Researcher: The starting design is an antibody Fv against a GTP pyrophosphokinase from Eubacteriales, possibly just one domain of it.

Target: MEVSWSSAGKGKFEAEIQIKAIDRRGIVNEITHIVAMDKLSLNGINARKGKDSIVSINLLVEVNDTEELKILMKKLKAIPGVESIYRMTN

Starting design: VH: EVQLVQSGAEVKKPGSSVKVSCKASGYTSTRTDMHWVRQAPGQGLEWIGYINPDDGETKYAQKFQGRVTLTSDKSTSTAYMELSSLRSEDTAVYYCARNRFPATFIMVWGQGTTVTVSS VL: DIQMTQSPSSLSASVGDRVTITCRASEHIVFNVSWYQQKPGKVPKLLIYNDKKLKEGVPSRFSGSGSGTDFTLTISSLQPEDVATYYCQHYQNDIMTFGQGTRLEIK

Predicted complex (target, then binder):
């Protein structure tokens, strides 16, 4: 059972988000700022440059529930230059 | 639970090449990159580059560009580092090391392979 | 590429002392600093990741702090088994960089 602790309904869980964005100075800092303003624990952030000036940015964030995650993702999607954002389902 | 086992020590002459192997035991998931790091006697850790064994993508530190080739054999779970045009300054312990993106740290280190370059 | 400059290069302290090792990045960085301990003849061991997160099994006397360009590893009360060389490390945009190391000795 991969999600036995999620049955508590209020237990924190870690989510991985991938952002594809136009590569520019400061994009990682803007992402971490938004996570901090939402008072979420950021367990990791790492970027990998792709082709055509696109960067893939993956972050690991602790959230209390899926609504908190959806709110964060909406804010991150609004950052100028972000082309896509989705939750990784590994 | 993942272990990295490297090939044995090498003694090489200047101008030659060396190829070090690193065999991973355990499951190798996507985005589990193999890094190579060296350490000269009495010196610090120096990153060489990485290979993604899933697609063969490599990145090299600028210092090693043109002299290093990283390869992997997915069927044997083995990564290789080949360093050419060896100089005495290349005398070092060479480590393979595993990172799983998006983590920013190395999770597992190989035991190291001593390469000695001498005339 | 980001350079990581450690200070001091070497340090001698007594058991029980508070020890501070610093690492300066050549650019403002966020959330990507790790600290490793390497004892003579051994492979490096992760102590701290994501600037300040303590790796499972690492004694609580180790802590990380800092932001921007200045990052610090602190040992609150030095123990004899802490004799080692310590490295900071940064990894982003597929480039990994280590500080040059700090050798820590007792007395």
């Amino acid at each position: 059972m991969e999600v036995s602790w999620s049955s508590a309904g209020k237990g924190k869980f870690e989510a991985e988000i991938q952002i594809k964005a136009i590569d520019r100075r400061g994009i990682v800092n803007e992402i971490t700022h938004i996570v901090a303003m939402d008072k979420l624990s950021l367990n990791g952030i790492n970027a990998r440059k792709g082709k055509d000036s696109i960067v893939s940015i993956n972050l690991l964030v602790e959230v209390n529930d899926t609504e908190e995650l959806k709110i964060l993702m909406k804010k991150l999607k609004a950052i100028p230059g972000v082309e896509s954002i989705y939750r990784m389902t590994n | 639970e993942v272990q990295l086992v490297q090939s044995g020590a090498e003694v090489k002459k200047p101008g030659s090449s060396v190829k070090v192997s690193c065999k991973a035991s355990g499951y190798t998931s996507t985005r589990t990159d193999m890094h190579w790091v060296r350490q000269a006697p009495g010196q610090g850790l120096e990153w060489i580059g990485y290979i993604n064994p899933d697609d063969g993508e490599t990145k090299y530190a600028q210092k090693f560009q043109g002299r290093v080739t990283l390869t992997s054999d997915k069927s044997t779970s083995t990564a290789y580092m080949e360093l050419s045009s060896l100089r005495s300054e290349d005398t070092a312990v060479y480590y393979c090391a595993r990172n799983r993106f998006p983590a920013t740290f190395i999770m597992v280190w190989g035991q190291g392979t001593t390469v000695t370059v001498s005339s | 590429d980001i350079q990581m400059t450690q200070s001091p290069s070497s340090l001698s302290a007594s058991v029980g002392d508070r020890v501070t090792i610093t690492c300066r990045a050549s650019e403002h960085i966020v959330f990507n600093v790790s600290w490793y301990q390497q004892k003579p003849g051994k492979v490096p061991k992760l102590l701290i990741y994501n600037d300040k997160k303590l790796k499972e099994g690492v004694p609580s006397r180790f802590s990380g702090s800092g932001s921007g360009t200045d990052f610090t590893l602190t040992i609150s009360s030095l123990q004899p088994e802490d004799v080692a060389t310590y490295y900071c490390q940064h990894y982003q945009n597929d480039i990994m960089t280590f500080g040059q190391g700090t050798r820590l000795e007792i007395k």

How does it sit?

Modeller: All structures and outcomes here are computed predictions, and real binding may differ. Numbering runs sequentially along each chain. The Fv lies along the target strand from Asn43 to Lys49. VH CDR-H3 covers the middle and reaches target Asn58 and Leu60, while VL CDR-L1 and CDR-L2 meet the Asn43 end. Target Arg48 pairs with VH Asp33 and VL Asp94.

Researcher: What does VL Tyr91Phe do?

Modeller: It is predicted to be harmful. Tyr91, in CDR-L3, hydrogen-bonds to target Arg48. Phenylalanine keeps the ring without the hydroxyl, and the variant has no reliable placement on the target, which suggests the hydroxyl matters.

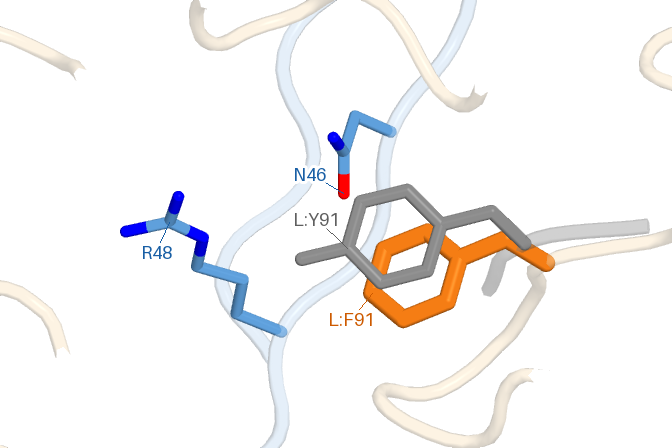
VL Tyr91Phe by target Asn46 and Arg48, with the old side chain gray, the new one orange and target residues blue. Each close-up shows one of several predicted models, with close polar atoms joined by dashes; the text goes by what most predictions agree on, which may be fewer bonds.

Researcher: And VH Arg31Ser, in CDR-H1?

Modeller: The prediction is that it is very harmful. Arg31 forms a salt bridge with target Glu16. Serine is short and uncharged, so it probably cannot replace that link, and the binding arrangement becomes uncertain.

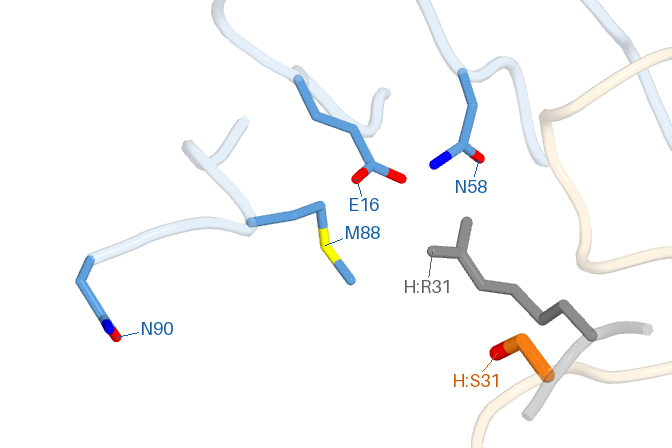
VH Arg31Ser with target Glu16, Asn58, Met88 and Asn90.

Researcher: What about VL Asn50Phe?

Modeller: That is expected to be very harmful. Asn50, in CDR-L2, hydrogen-bonds to the backbone of target Asn43. A phenyl ring cannot make that bond and needs more room, which may be why no dependable complex emerges.

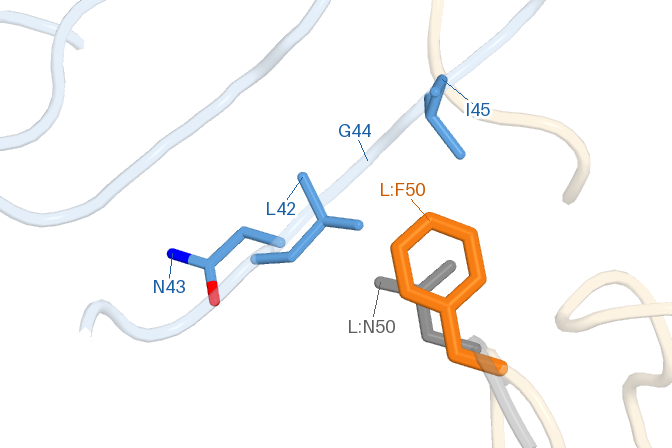
VL Asn50Phe beside target Leu42 through Ile45.

Researcher: How does VL Tyr91His fare?

Modeller: It comes out as very harmful, with the Fv's position left in doubt. Histidine can hydrogen-bond, but it is shorter than tyrosine and may not reach target Arg48. Polarity alone seems insufficient here.

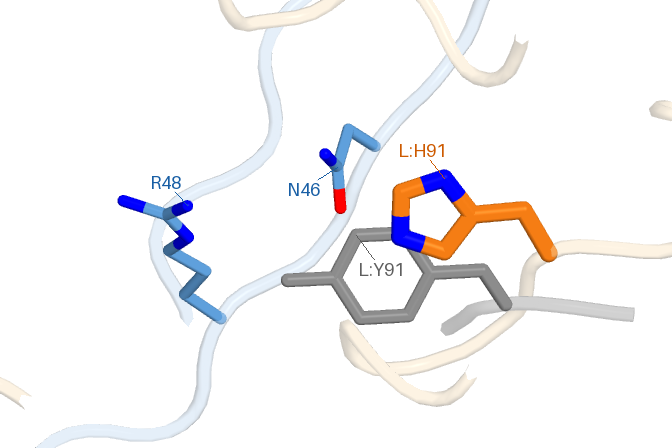
VL Tyr91His near target Asn46 and Arg48.

Researcher: Suppose the swap is VH Pro102Phe.

Modeller: A strongly harmful effect is predicted. Pro102 rests against target Glu16, Asn58 and Leu60, and its backbone hydrogen-bonds to Asn46. The variant cannot be placed with confidence. Proline is compact and restrains the loop, so phenylalanine may both crowd the site and loosen CDR-H3.

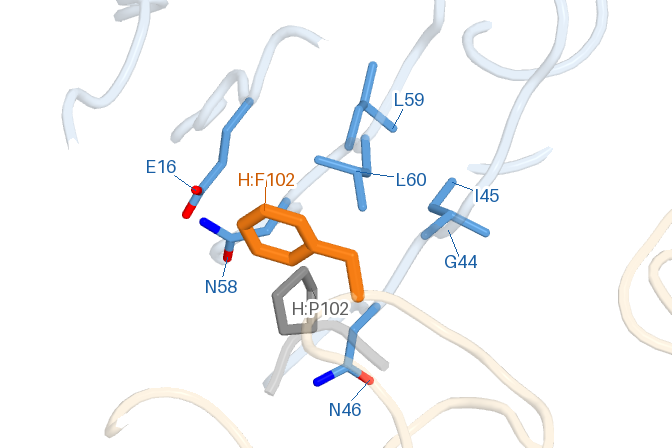
VH Pro102Phe with target Glu16, Asn46, Asn58, Leu60 and their neighbours.

Researcher: What happens with VL Tyr91Trp and VL Asp94Arg together?

Modeller: The pair is predicted to be very harmful. Both original residues engage target Arg48, through a hydrogen bond and a salt bridge respectively, and the variant finds no convincing fit. Arginine would face a like charge, and tryptophan is bulkier and lacks the hydroxyl. Either could be responsible.

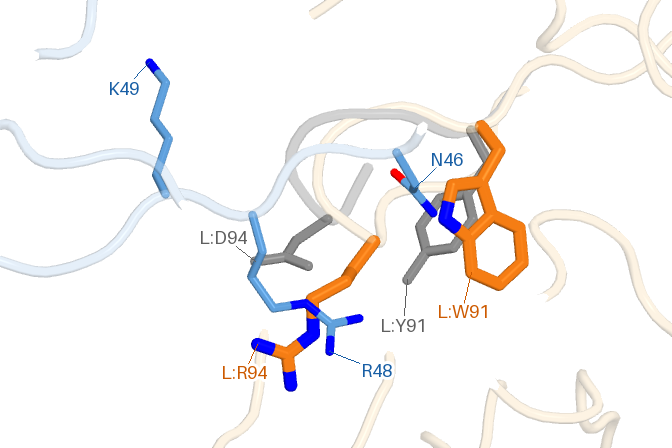
VL Tyr91Trp and Asp94Arg laid onto the earlier design's pose, with target Asn46, Arg48 and Lys49.

Researcher: And VH Thr104Ser, in CDR-H3?

Modeller: This is predicted to be helpful, and the variant becomes the working design. Threonine presses against target Asn46, whereas serine, a methyl group smaller, only grazes it. VH Pro102 and Ala103 give up their backbone hydrogen bonds to Asn46, and Pro102 shifts its packing from target Glu16 to Asn46. Meanwhile the VL Tyr91 backbone bonds to Asn46, and VL Asn32 bonds to the backbone of target Ile45. Removing the methyl may let the strand settle against VL.

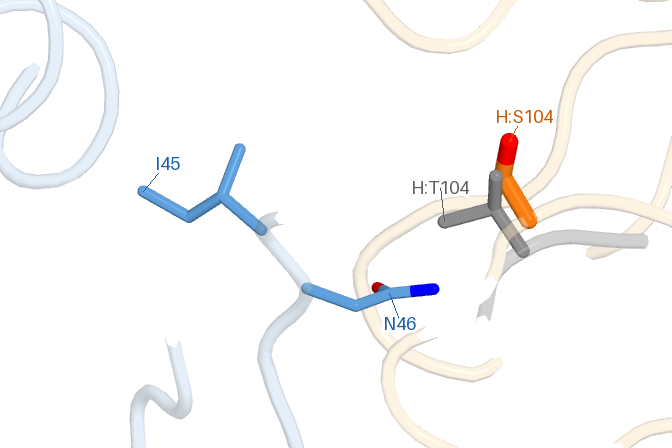
VH Thr104Ser beside target Ile45 and Asn46.

Researcher: On that design, what do VH Arg31Met and VL Asn93Gly do?

Modeller: Together they look very harmful in the prediction, which yields no trustworthy arrangement. Methionine is long but lacks the charge for Arg31's salt bridge to target Glu16. Asn93 makes backbone-mediated hydrogen bonds with target Asn46 and Ala47, which a flexible glycine might hold less steadily. The result fits that of Arg31Ser, though the swaps cannot be separated.

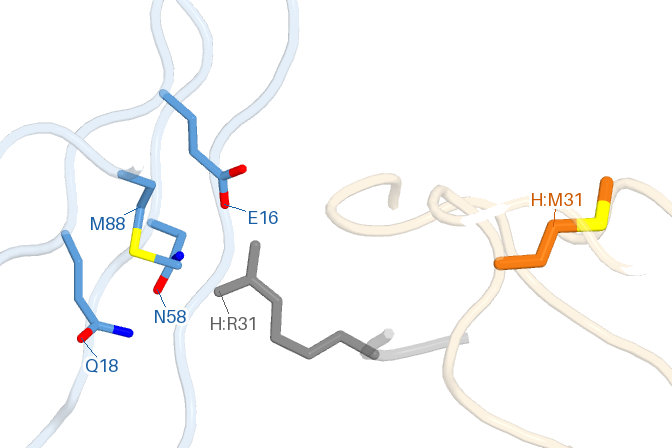
VH Arg31Met laid onto the earlier design's pose, with target Glu16, Gln18, Asn58 and Met88.

Researcher: How about VH Asp33Tyr with VH Phe101Leu?

Modeller: The expected effect is very harmful. Asp33's salt bridge to target Arg48 gives way to a faint touch from tyrosine. Phe101 lies across target Asn46, Ala47, Arg48 and Asn58, while leucine merely brushes Glu16. The Fv shifts, VH Glu57 pairs with Arg48, and VL Phe31 leaves target Asn43 and Gly44. The new salt bridge apparently cannot make up for losing both the original charge and the broad ring.

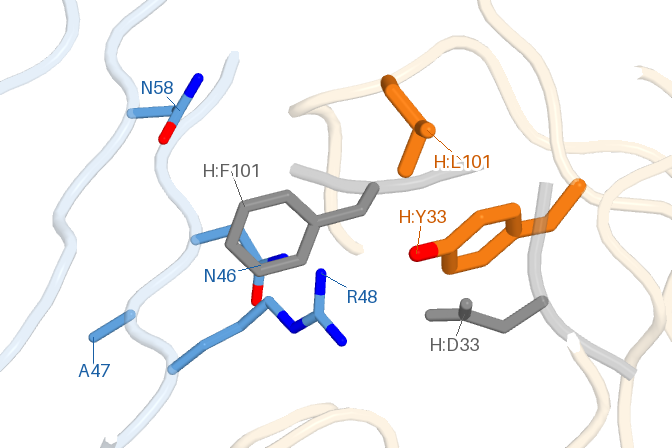
VH Asp33Tyr and Phe101Leu with target Asn46, Ala47, Arg48 and Asn58.

Researcher: What of VL Phe31Gly combined with VL Tyr91Ser?

Modeller: Very harmful, according to the prediction. Phe31 covers target Leu42 through Ile45, and Tyr91 hydrogen-bonds to Asn46 and Arg48. With both rings gone, the placement is unresolved. Glycine has no side chain to pack, and serine's hydroxyl probably falls short of Arg48, but each swap's share is unknown.

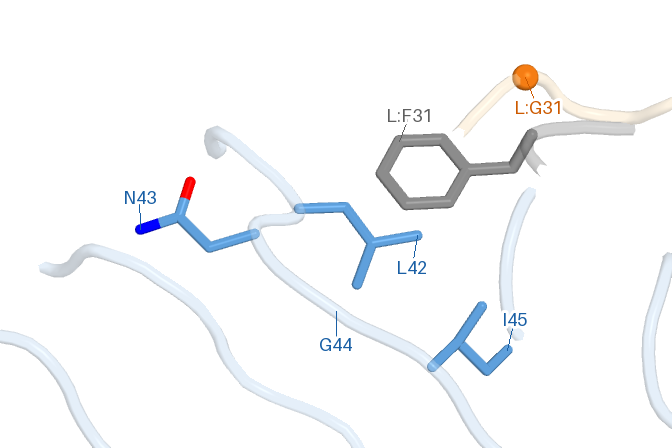
VL Phe31Gly beside target Leu42 through Ile45.

Researcher: And VL Asn93Tyr?

Modeller: The prediction calls it helpful, so it joins Ser104 in the working design. Tyrosine keeps the backbone-to-backbone hydrogen bond with target Ala47 and adds packing against Val28, Ala47, Lys49 and Val55. The bonds from VL positions 91 and 93 to target Asn46 disappear. Covering that largely nonpolar patch with a ring seems to outweigh the loss.

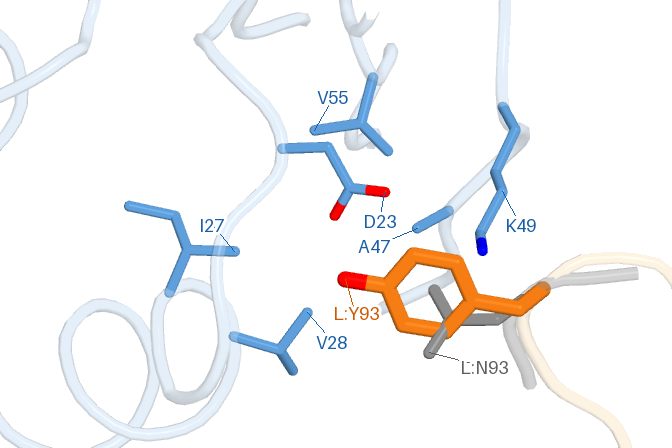
VL Asn93Tyr among target Asp23, Ile27, Val28, Ala47, Lys49 and Val55.

Researcher: What does VL Phe31Pro do?

Modeller: It is predicted to be very harmful. Phenylalanine spans target Leu42 through Ile45, whereas proline meets Leu42 and the helix residue Thr32. Elsewhere, VH Tyr50 loses its hold on target Arg48 and VH Phe101 leaves Ala47, although VH Pro102 regains earlier contacts. A broad side chain at VL position 31 seems to help seat the whole Fv.

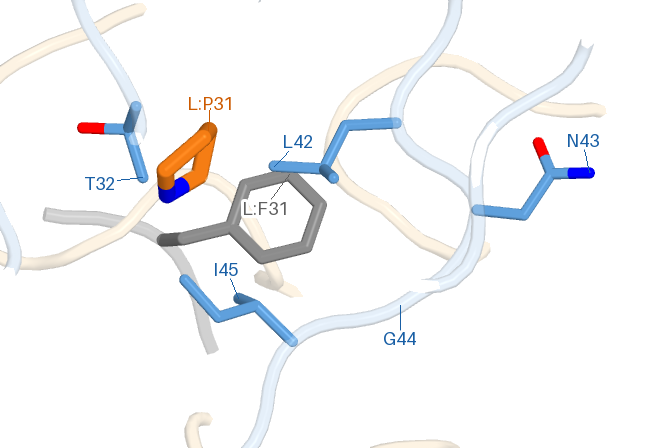
VL Phe31Pro with target Thr32 and Leu42 through Ile45.

Researcher: And next door, VL Asn32Val?

Modeller: Here the predicted effect is harmful. Asn32 hydrogen-bonds to the backbone of target Ile45. Valine has no polar group for that and makes only glancing contact with Ile45 and Asn46. VL Val30 also loses target Asn29, and VL Phe31 loses Asn43 and Gly44, so the bond may keep CDR-L1 in place.

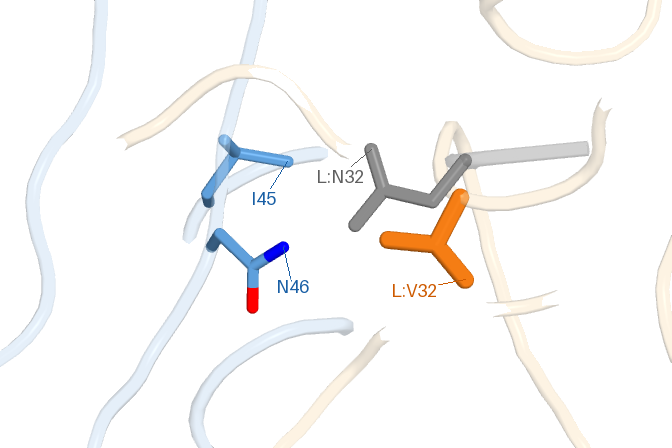
VL Asn32Val beside target Ile45 and Asn46.

Researcher: What about VH Ala103Leu plus VH Ile106Leu?

Modeller: They are predicted to be helpful together, and both enter the working design. Ala103 just skims target Asn46, and leucine extends that light contact to Asn43, Gly44 and Leu60. Position 106 has no persistent target contact either way. VH Pro102 gains target Ile45 and the VL Tyr91 backbone bond to Asn46 returns, while VL Tyr93 loses Val28. CDR-H3 may sit better, but these contacts don't clearly explain the gain or assign it to either swap.

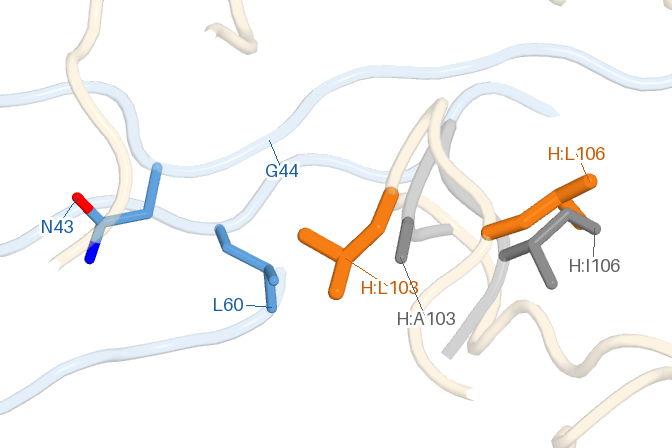
VH Ala103Leu and Ile106Leu with target Asn43, Gly44 and Leu60.

Researcher: How does VH Tyr50Phe turn out?

Modeller: It is expected to be harmless, making about no difference, and the working design keeps tyrosine. Tyr50, in CDR-H2, hydrogen-bonds to target Arg48 and packs against it, while phenylalanine hardly reaches it. Perhaps Arg48's aspartate partners make that contact dispensable.

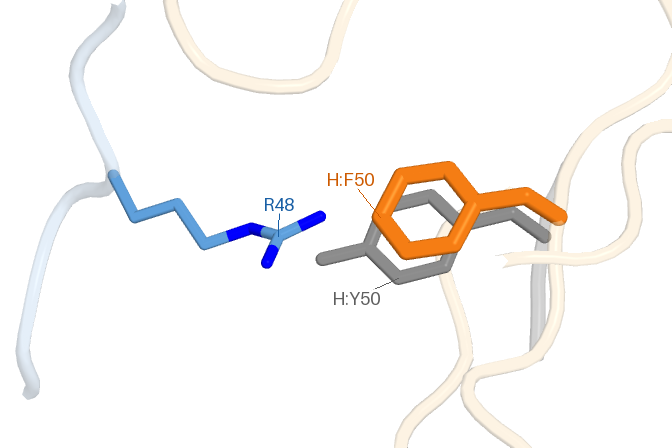
VH Tyr50Phe beside target Arg48.

Researcher: Which design is best overall?

Modeller: The one carrying VH Ala103Leu, Thr104Ser and Ile106Leu with VL Asn93Tyr. It is predicted to be far better than the start, with a confidently modelled interface.

Final design: VH: EVQLVQSGAEVKKPGSSVKVSCKASGYTSTRTDMHWVRQAPGQGLEWIGYINPDDGETKYAQKFQGRVTLTSDKSTSTAYMELSSLRSEDTAVYYCARNRFPLSFLMVWGQGTTVTVSS VL: DIQMTQSPSSLSASVGDRVTITCRASEHIVFNVSWYQQKPGKVPKLLIYNDKKLKEGVPSRFSGSGSGTDFTLTISSLQPEDVATYYCQHYQYDIMTFGQGTRLEIK

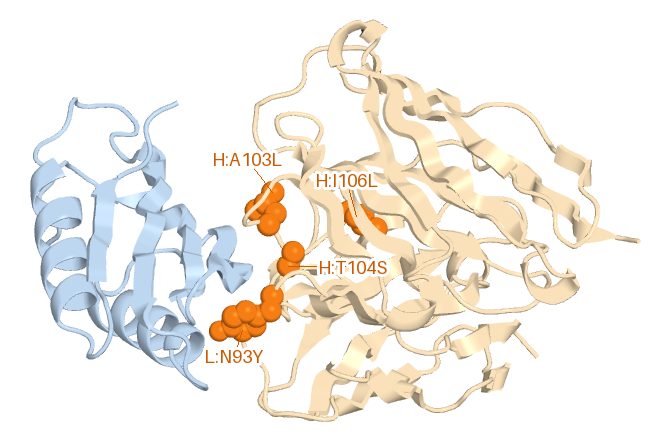
The final complex, with the target pale blue, the binder pale orange and side chains that differ from the start as orange spheres.

Researcher: So what does this target want from a binder?

Modeller: The predictions favor a binder that follows the strand from target Asn43 to Lys49 with matching charges alongside. That means arginine at VH 31 for target Glu16 and, on evidence from paired swaps only, aspartates at VH 33 and VL 94 for Arg48. Asparagines at VL 32 and VL 50 suit the strand's exposed backbone, and tyrosine beats every alternative tried at VL 91.

For packing, they favor aromatic rings at VL 31, VL 93 and probably VH 101, with compact proline at VH 102 and serine at VH 104. The leucines at VH 103 and 106 are supported as a pair, and VH 50 accepts tyrosine or phenylalanine. The swaps to avoid are those that remove the matching charges, put nonpolar groups where side chains bond to the target backbone, shrink the packing rings or add bulk at VH 102.